# Binder mutations at a helical surface of a bL12 domain-containing protein

The binder covers a helical surface where exposed leucine and isoleucine side chains lie among charged residues, most of them basic. This surface belongs to the target, a bacterial protein containing the C-terminal domain of large ribosomal subunit protein bL12.

Target sequence: MFGSSKQLQAQQAHIARLEEEVRGLRGLVKRLADRADVGPEELEELRAQLRPAFPPRVDELIAQDQLIAAIKEYRTATGAGLKEAKDVVEARRDGLR

Starting design, a 91-residue minibinder: SKELEAKLDALSEDAIAKVRKVLAEGGPDAEAKITKIANEFLLQASKVLSKFGVLTDESLEKAGIKLIKRIKPVSPKAAAIAEKAFDDFFN

Backbone model:
């Protein structure tokens, strides 16, 4: 156990605050897109340009057969849970073979 | 379940046997070999836990703690090395 209950509560509050901020920003983006006559298809294309590529460090670790480090790195880069990170890394490895 | 526990115990026994072999061989890369054994244990335990539908941070961490407790009588230094590998993964 490396975190206190109070530290965990503070992190959870920070996450909730960030989620609310993201929700607000998405609403603002929608209103701006409407005013600029940017339709939902064009907006999604613009949003896709912002999504990060698959983390290159994870690909490097997979290539070195360091799968535990790759799973850790994927979680760090994306915030994914353990099962998702394991599934994604294993699928990526199988696709690169 | 009893089958899940048996599979995890088998993985632990395999890891312990490998740690004993590394300790008997000695050499400058013993710590790296023990780290590799610990990471392979995590990988294999995660596969077993996932197959049984119970893979979580908690269930995998519990499996790691049990392995550490079994390595410690063999070598407290090897246990510390394995524990560091697990800490690096979970934190």
């Amino acid at each position: 156990m490396f975190g206190s209950s109070k530290q965990l509560q503070a992190q959870q509050a920070h996450i909730a605050r960030l989620e609310e901020e993201v929700r607000g920003l998405r609403g603002l983006v929608k209103r701006l897109a409407d005013r600029a006559d940017v339709g939902p298809e064009e907006l999604e294309e613009l949003r896709a340009q912002l999504r990060p590529a698959f983390p290159p460090r994870v690909d490097e670790l997979i290539a070195q057969d360091q799968l535990i480090a790759a799973i850790k790195e994927y979680r760090t880069a994306t915030g994914a849970g353990l099962k998702e990170a394991k599934d994604v890394v294993e699928a990526r490895r199988d696709g690169l073979r | 379940s009893k089958e899940l526990e048996a599979k995890l115990d088998a993985l632990s026994e395999d890891a312990i046997a490998k740690v004993r072999k590394v300790l008997a061989e000695g050499g400058p890369d013993a710590e790296a070999k023990i780290t590799k054994i610990a990471n392979e244990f995590l990988l294999q335990a995660s596969k077993v836990l996932s197959k049984f539908g119970v893979l979580t941070d908690e269930s995998l961490e519990k499996a790691g703690i049990k392995l550490i407790k079994r390595i410690k009588p063999v070598s407290p230094k090897a246990a510390a090395i394995a524990e560091k590998a697990f800490d690096d993964f979970f934190n």

All structures and binding outcomes below come from computation, and none is an experimental measurement. Each mutant carries one binder mutation and is compared with the parent, the best design up to that point, which is initially the starting design.

## 1. L60E

L60E gives a large predicted loss. In the parent, L60 on binder helix 3 rests against target L82, whereas the mutant cannot be placed on the target with confidence. Glutamate probably suits this nonpolar contact poorly because its charge is costly to shield from water.

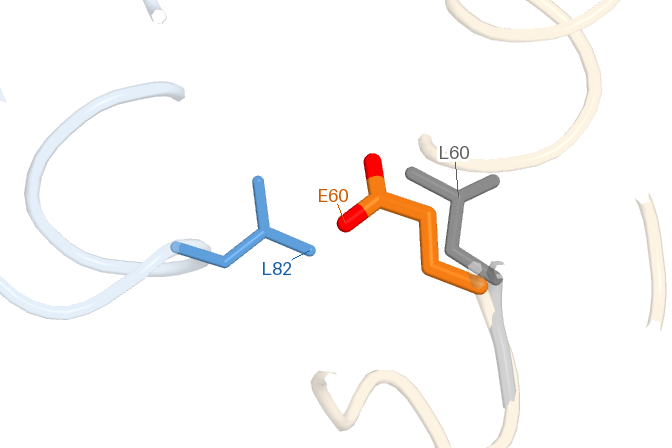
L60E, overlaid on the parent's pose near target L82, with the old side chain gray, the new one orange and target residues blue. Only one of the repeated predictions is pictured each time, with dashes for its possible hydrogen bonds; some don't hold up in repeat predictions, and the text doesn't count them.

## 2. L55S

The modelled interaction gets much weaker with L55S. L55, in the binder loop between helices 2 and 3, lies against target L82 and K83. Small, polar serine likely cannot replace that hydrocarbon surface, and no reliable binding mode emerges.

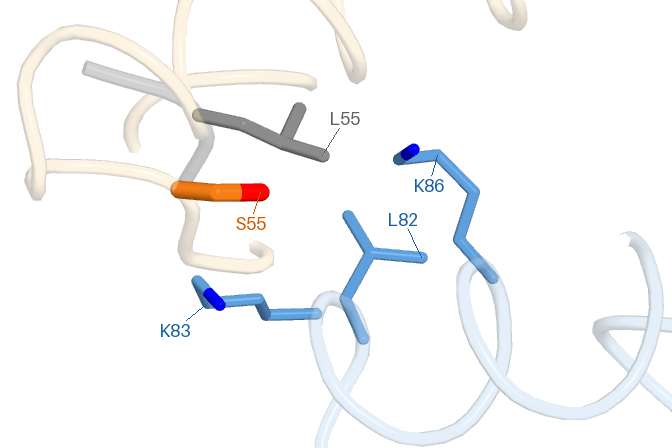
L55S beside target L82, K83 and K86.

## 3. N39R

N39R is expected to hurt. The parent's N39, on helix 2, touches target I68. The mutant's placement is uncertain, but a long cationic side chain is plausibly a poor neighbor for an isoleucine on a largely basic surface.

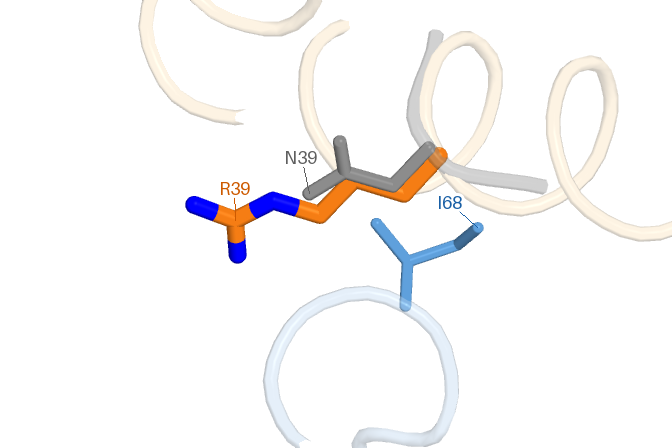
N39R next to target I68.

## 4. S46Y

S46Y is predicted to be strongly deleterious. S46 on helix 2 sits against target K86, and the mutant has no dependable pose. The likely explanation is that an aromatic ring crowds a space that accommodates serine.

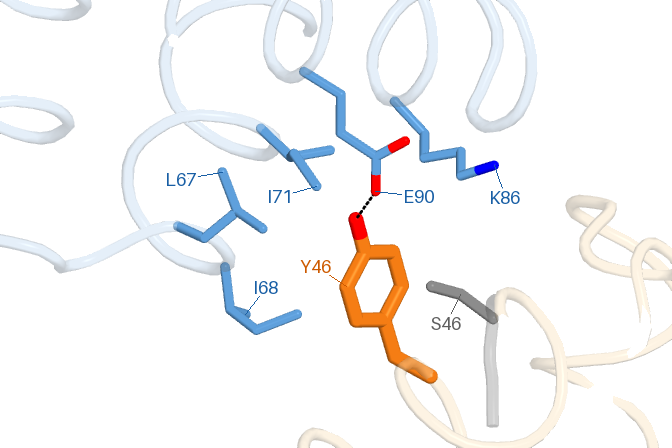
S46Y with target L67, I68, I71, K86 and E90.

## 5. D57N

A large predicted loss follows from D57N. D57 on helix 3 forms a salt bridge with target R75, while the mutant's position on the target is unresolved. Asparagine keeps roughly the same size without the charge, which suggests that the charge matters.

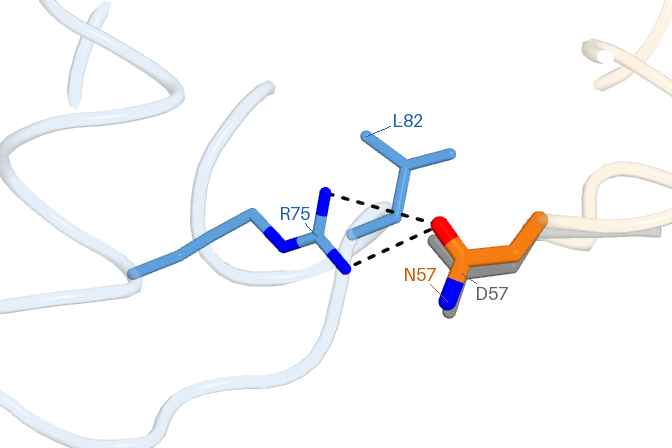
D57N near target R75 and L82.

## 6. D87S

D87S weakens the modelled interaction. Binder D87, on helix 4, has no persistent contact with the target, yet the mutant no longer docks convincingly. The contacts do not explain this result.

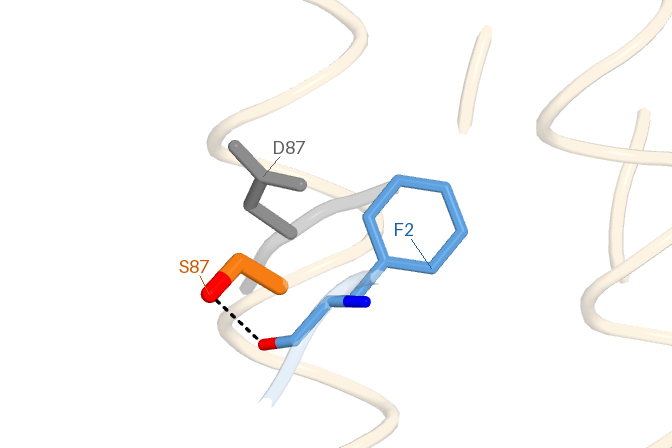
Binder D87S with target F2.

## 7. L42M

L42M is predicted to be deleterious. L42 on helix 2 meets target I68, and the mutant's binding mode is ill defined. Methionine is also hydrophobic, but its flexible, unbranched chain may fit the isoleucine less snugly.

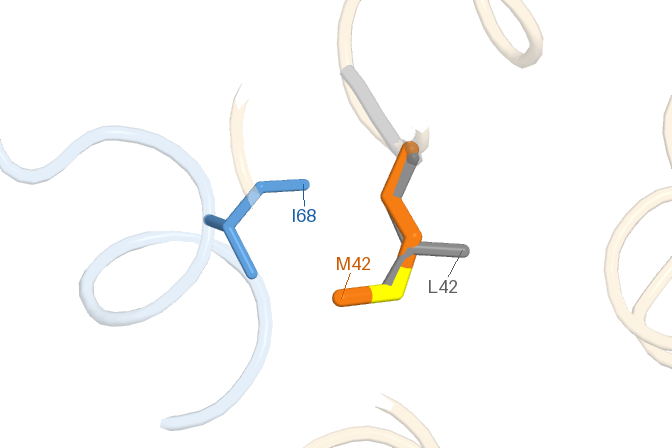
L42M beside target I68.

## 8. L55A

L55A is expected to hurt considerably. Alanine keeps the loop position nonpolar but is probably too short to reach target L82 and K83 as leucine does, and no trustworthy pose results. Serine's polarity therefore seems insufficient to explain the earlier loss here.

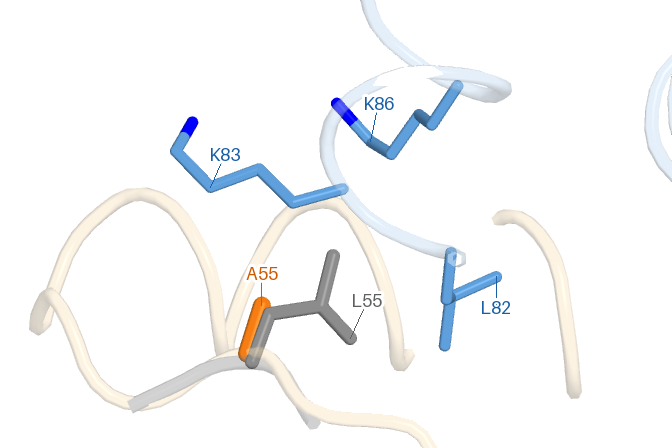
L55A, superimposed on the parent's pose, with target L82, K83 and K86.

## 9. L60V

With L60V, the modelled interaction becomes far weaker. The parent's contact with target L82 gives way to an uncertain arrangement. Valine is shorter than leucine and less favorable in a helix. Taken with L60E, this suggests that the site needs leucine's reach and shape as well as its hydrophobicity.

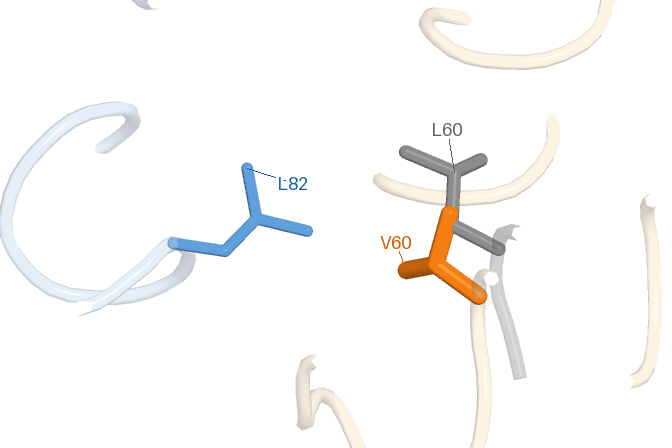
L60V next to target L82.

## 10. F89Y

F89Y produces a large predicted loss. F89 on helix 4 nestles among target I68, I71, K72 and L82. Tyrosine adds only a hydroxyl, yet the mutant cannot be positioned reliably. This mostly nonpolar site may have neither room nor a hydrogen-bond partner for that group.

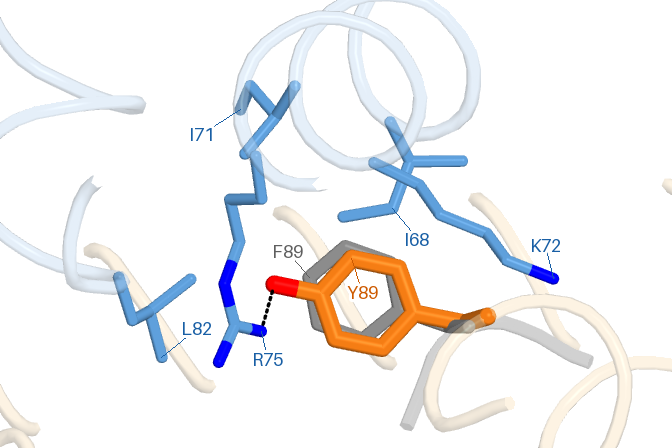
F89Y among target I68, I71, K72, R75 and L82.

## 11. E83V

E83V is expected to hurt. Neither glutamate nor valine at this helix 4 position makes a lasting target contact, so the interface offers no direct explanation. Lower helix propensity or the loss of a negative charge could contribute.

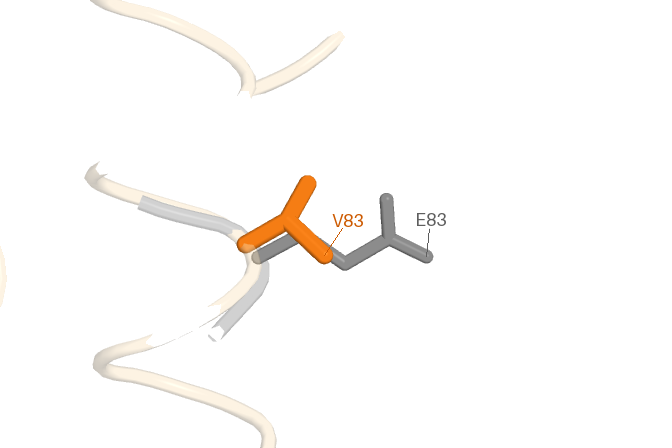
Binder E83V, with no target residue close enough to draw.

## 12. N39I

N39I is predicted to be highly deleterious. Although isoleucine looks like a natural partner for target I68, which N39 touches, the mutant lacks a well-defined pose. Since arginine also loses, the position may prefer a compact polar side chain, but the contacts do not establish why.

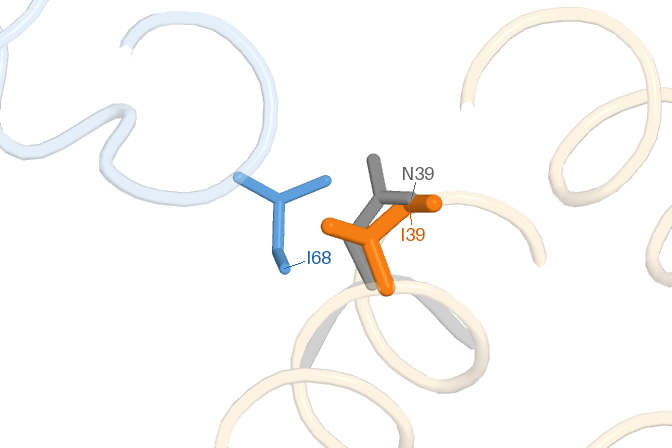
N39I, laid onto the parent's pose, beside target I68.

## 13. L55Y

The predicted loss from L55Y is large. A bulky ring replaces the leucine adjoining target L82 and K83, and the docking becomes unreliable. With both smaller and larger residues faring poorly, this loop position appears to require a close fit.

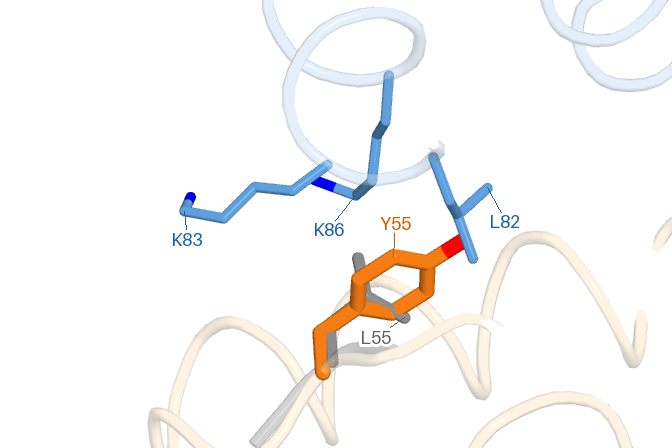
L55Y, overlaid on the parent's pose, near target L82, K83 and K86.

## 14. L55I

L55I makes the modelled interaction weaker, though by less than the other mutations at this position. Isoleucine matches leucine's size and hydrophobicity but branches nearer the backbone, and its pose also remains in doubt. The surface of target L82 and K83 apparently selects for shape as well as volume.

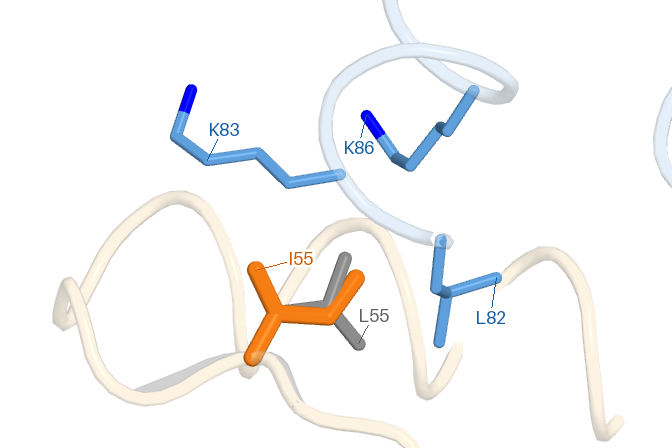
L55I with target L82, K83 and K86.

## 15. F89V

F89V is expected to hurt badly. Valine probably leaves much of the space among target I68, I71, K72 and L82 unfilled, and no credible pose is found. Together with F89Y, this points to a site closely matched to phenylalanine.

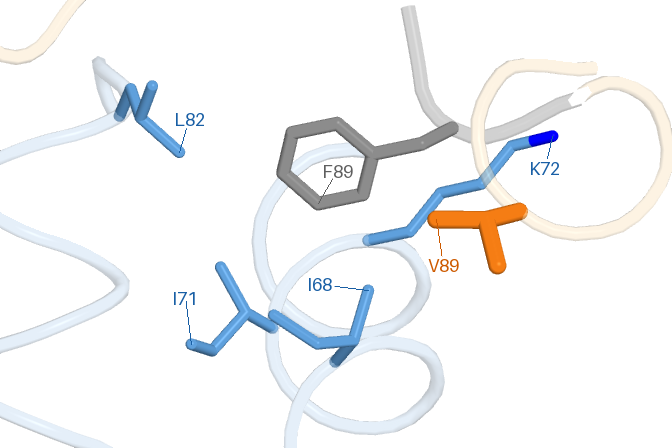
F89V among target I68, I71, K72 and L82.

## 16. S50D

S50D gives a large predicted gain. In the parent, S50 on helix 2 only grazes target K83 and K86. Aspartate forms salt bridges with both lysines and also lies against K86. It comes near the like charge of target D87, but attraction to the lysines evidently outweighs any repulsion. This mutant becomes the parent.

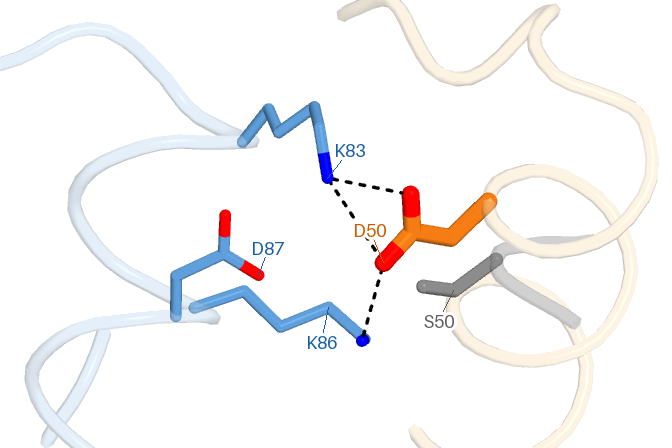
S50D with target K83, K86 and D87.

## 17. D57Q

D57Q, made on the S50D parent, is predicted to be strongly deleterious. Glutamine still reaches target R75, but a hydrogen bond replaces the salt bridge. Both neutral amides tried here lose heavily, which supports the inference that R75 needs a negatively charged partner. D57 is retained.

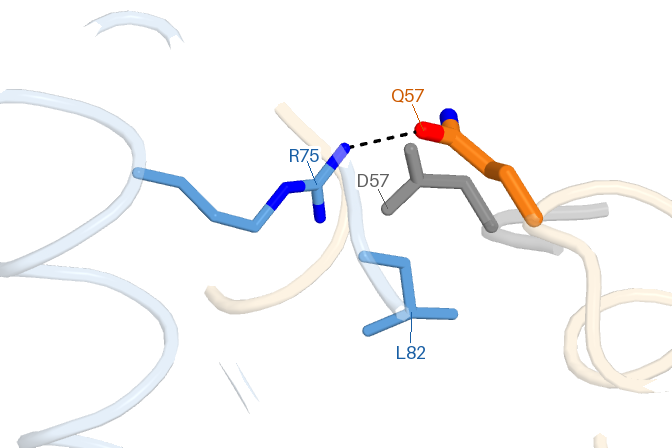
D57Q near target R75 and L82.

## 18. L43Y

L43Y is expected to help. L43 on helix 2 contacts target L67 and I68. Tyrosine keeps those contacts, extends to I71 and forms hydrogen bonds with target E90 and R93. Binder K47 also no longer sits near the like-charged R93. Tyrosine probably suits this boundary because its ring covers nonpolar residues while its hydroxyl reaches charged ones. The mutation is carried forward.

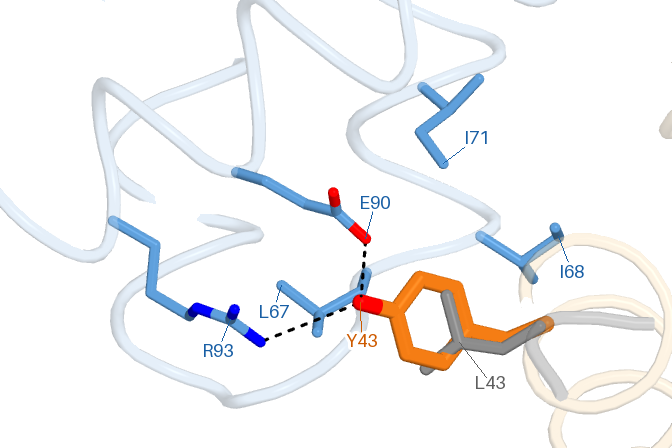
L43Y with target L67, I68, I71, E90 and R93.

## Final design

The best design overall is S50D+L43Y, with a large predicted gain over the starting design and a confidently modelled interface. It retains the original packing and the salt bridge to target R75. In the final model, binder D57 also touches target L82, and binder N91 joins D88 in backbone hydrogen bonding to target K72.

Final sequence: SKELEAKLDALSEDAIAKVRKVLAEGGPDAEAKITKIANEFLYQASKVLDKFGVLTDESLEKAGIKLIKRIKPVSPKAAAIAEKAFDDFFN

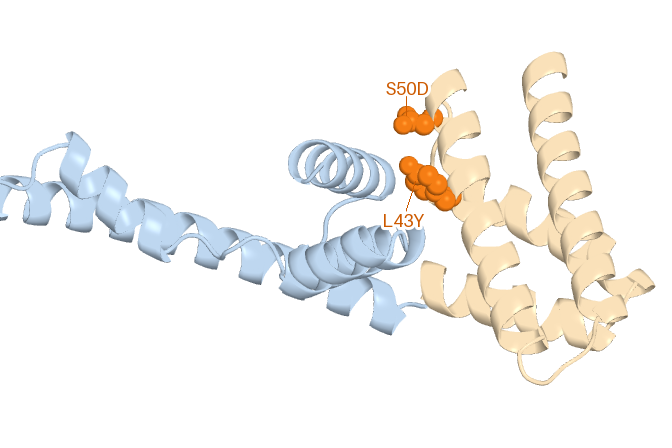
The final complex, with the target pale blue, the binder pale orange and the side chains that differ from the start as orange spheres.

## What the target wants from a binder

The predictions favor closely fitted nonpolar side chains over target I68, I71 and L82: phenylalanine at binder position 89 and leucine at 42, 55 and 60. Even conservative replacements at these positions are expected to weaken binding.

Around that core, they favor aspartate at binder position 57, facing target R75, and at 50, between target K83 and K86. Tyrosine is preferred at 43, where it can cover target L67, I68 and I71 while hydrogen bonding to E90 and R93. The compact polar residues N39 and S46 fare better than the replacements tried.

The predictions argue against neutralizing D57, adding an aromatic ring at 46 or 55, adding a hydroxyl to F89, and shrinking or reshaping the core side chains. They also favor keeping binder E83 and D87, although neither contacts the target steadily and the reason remains unclear.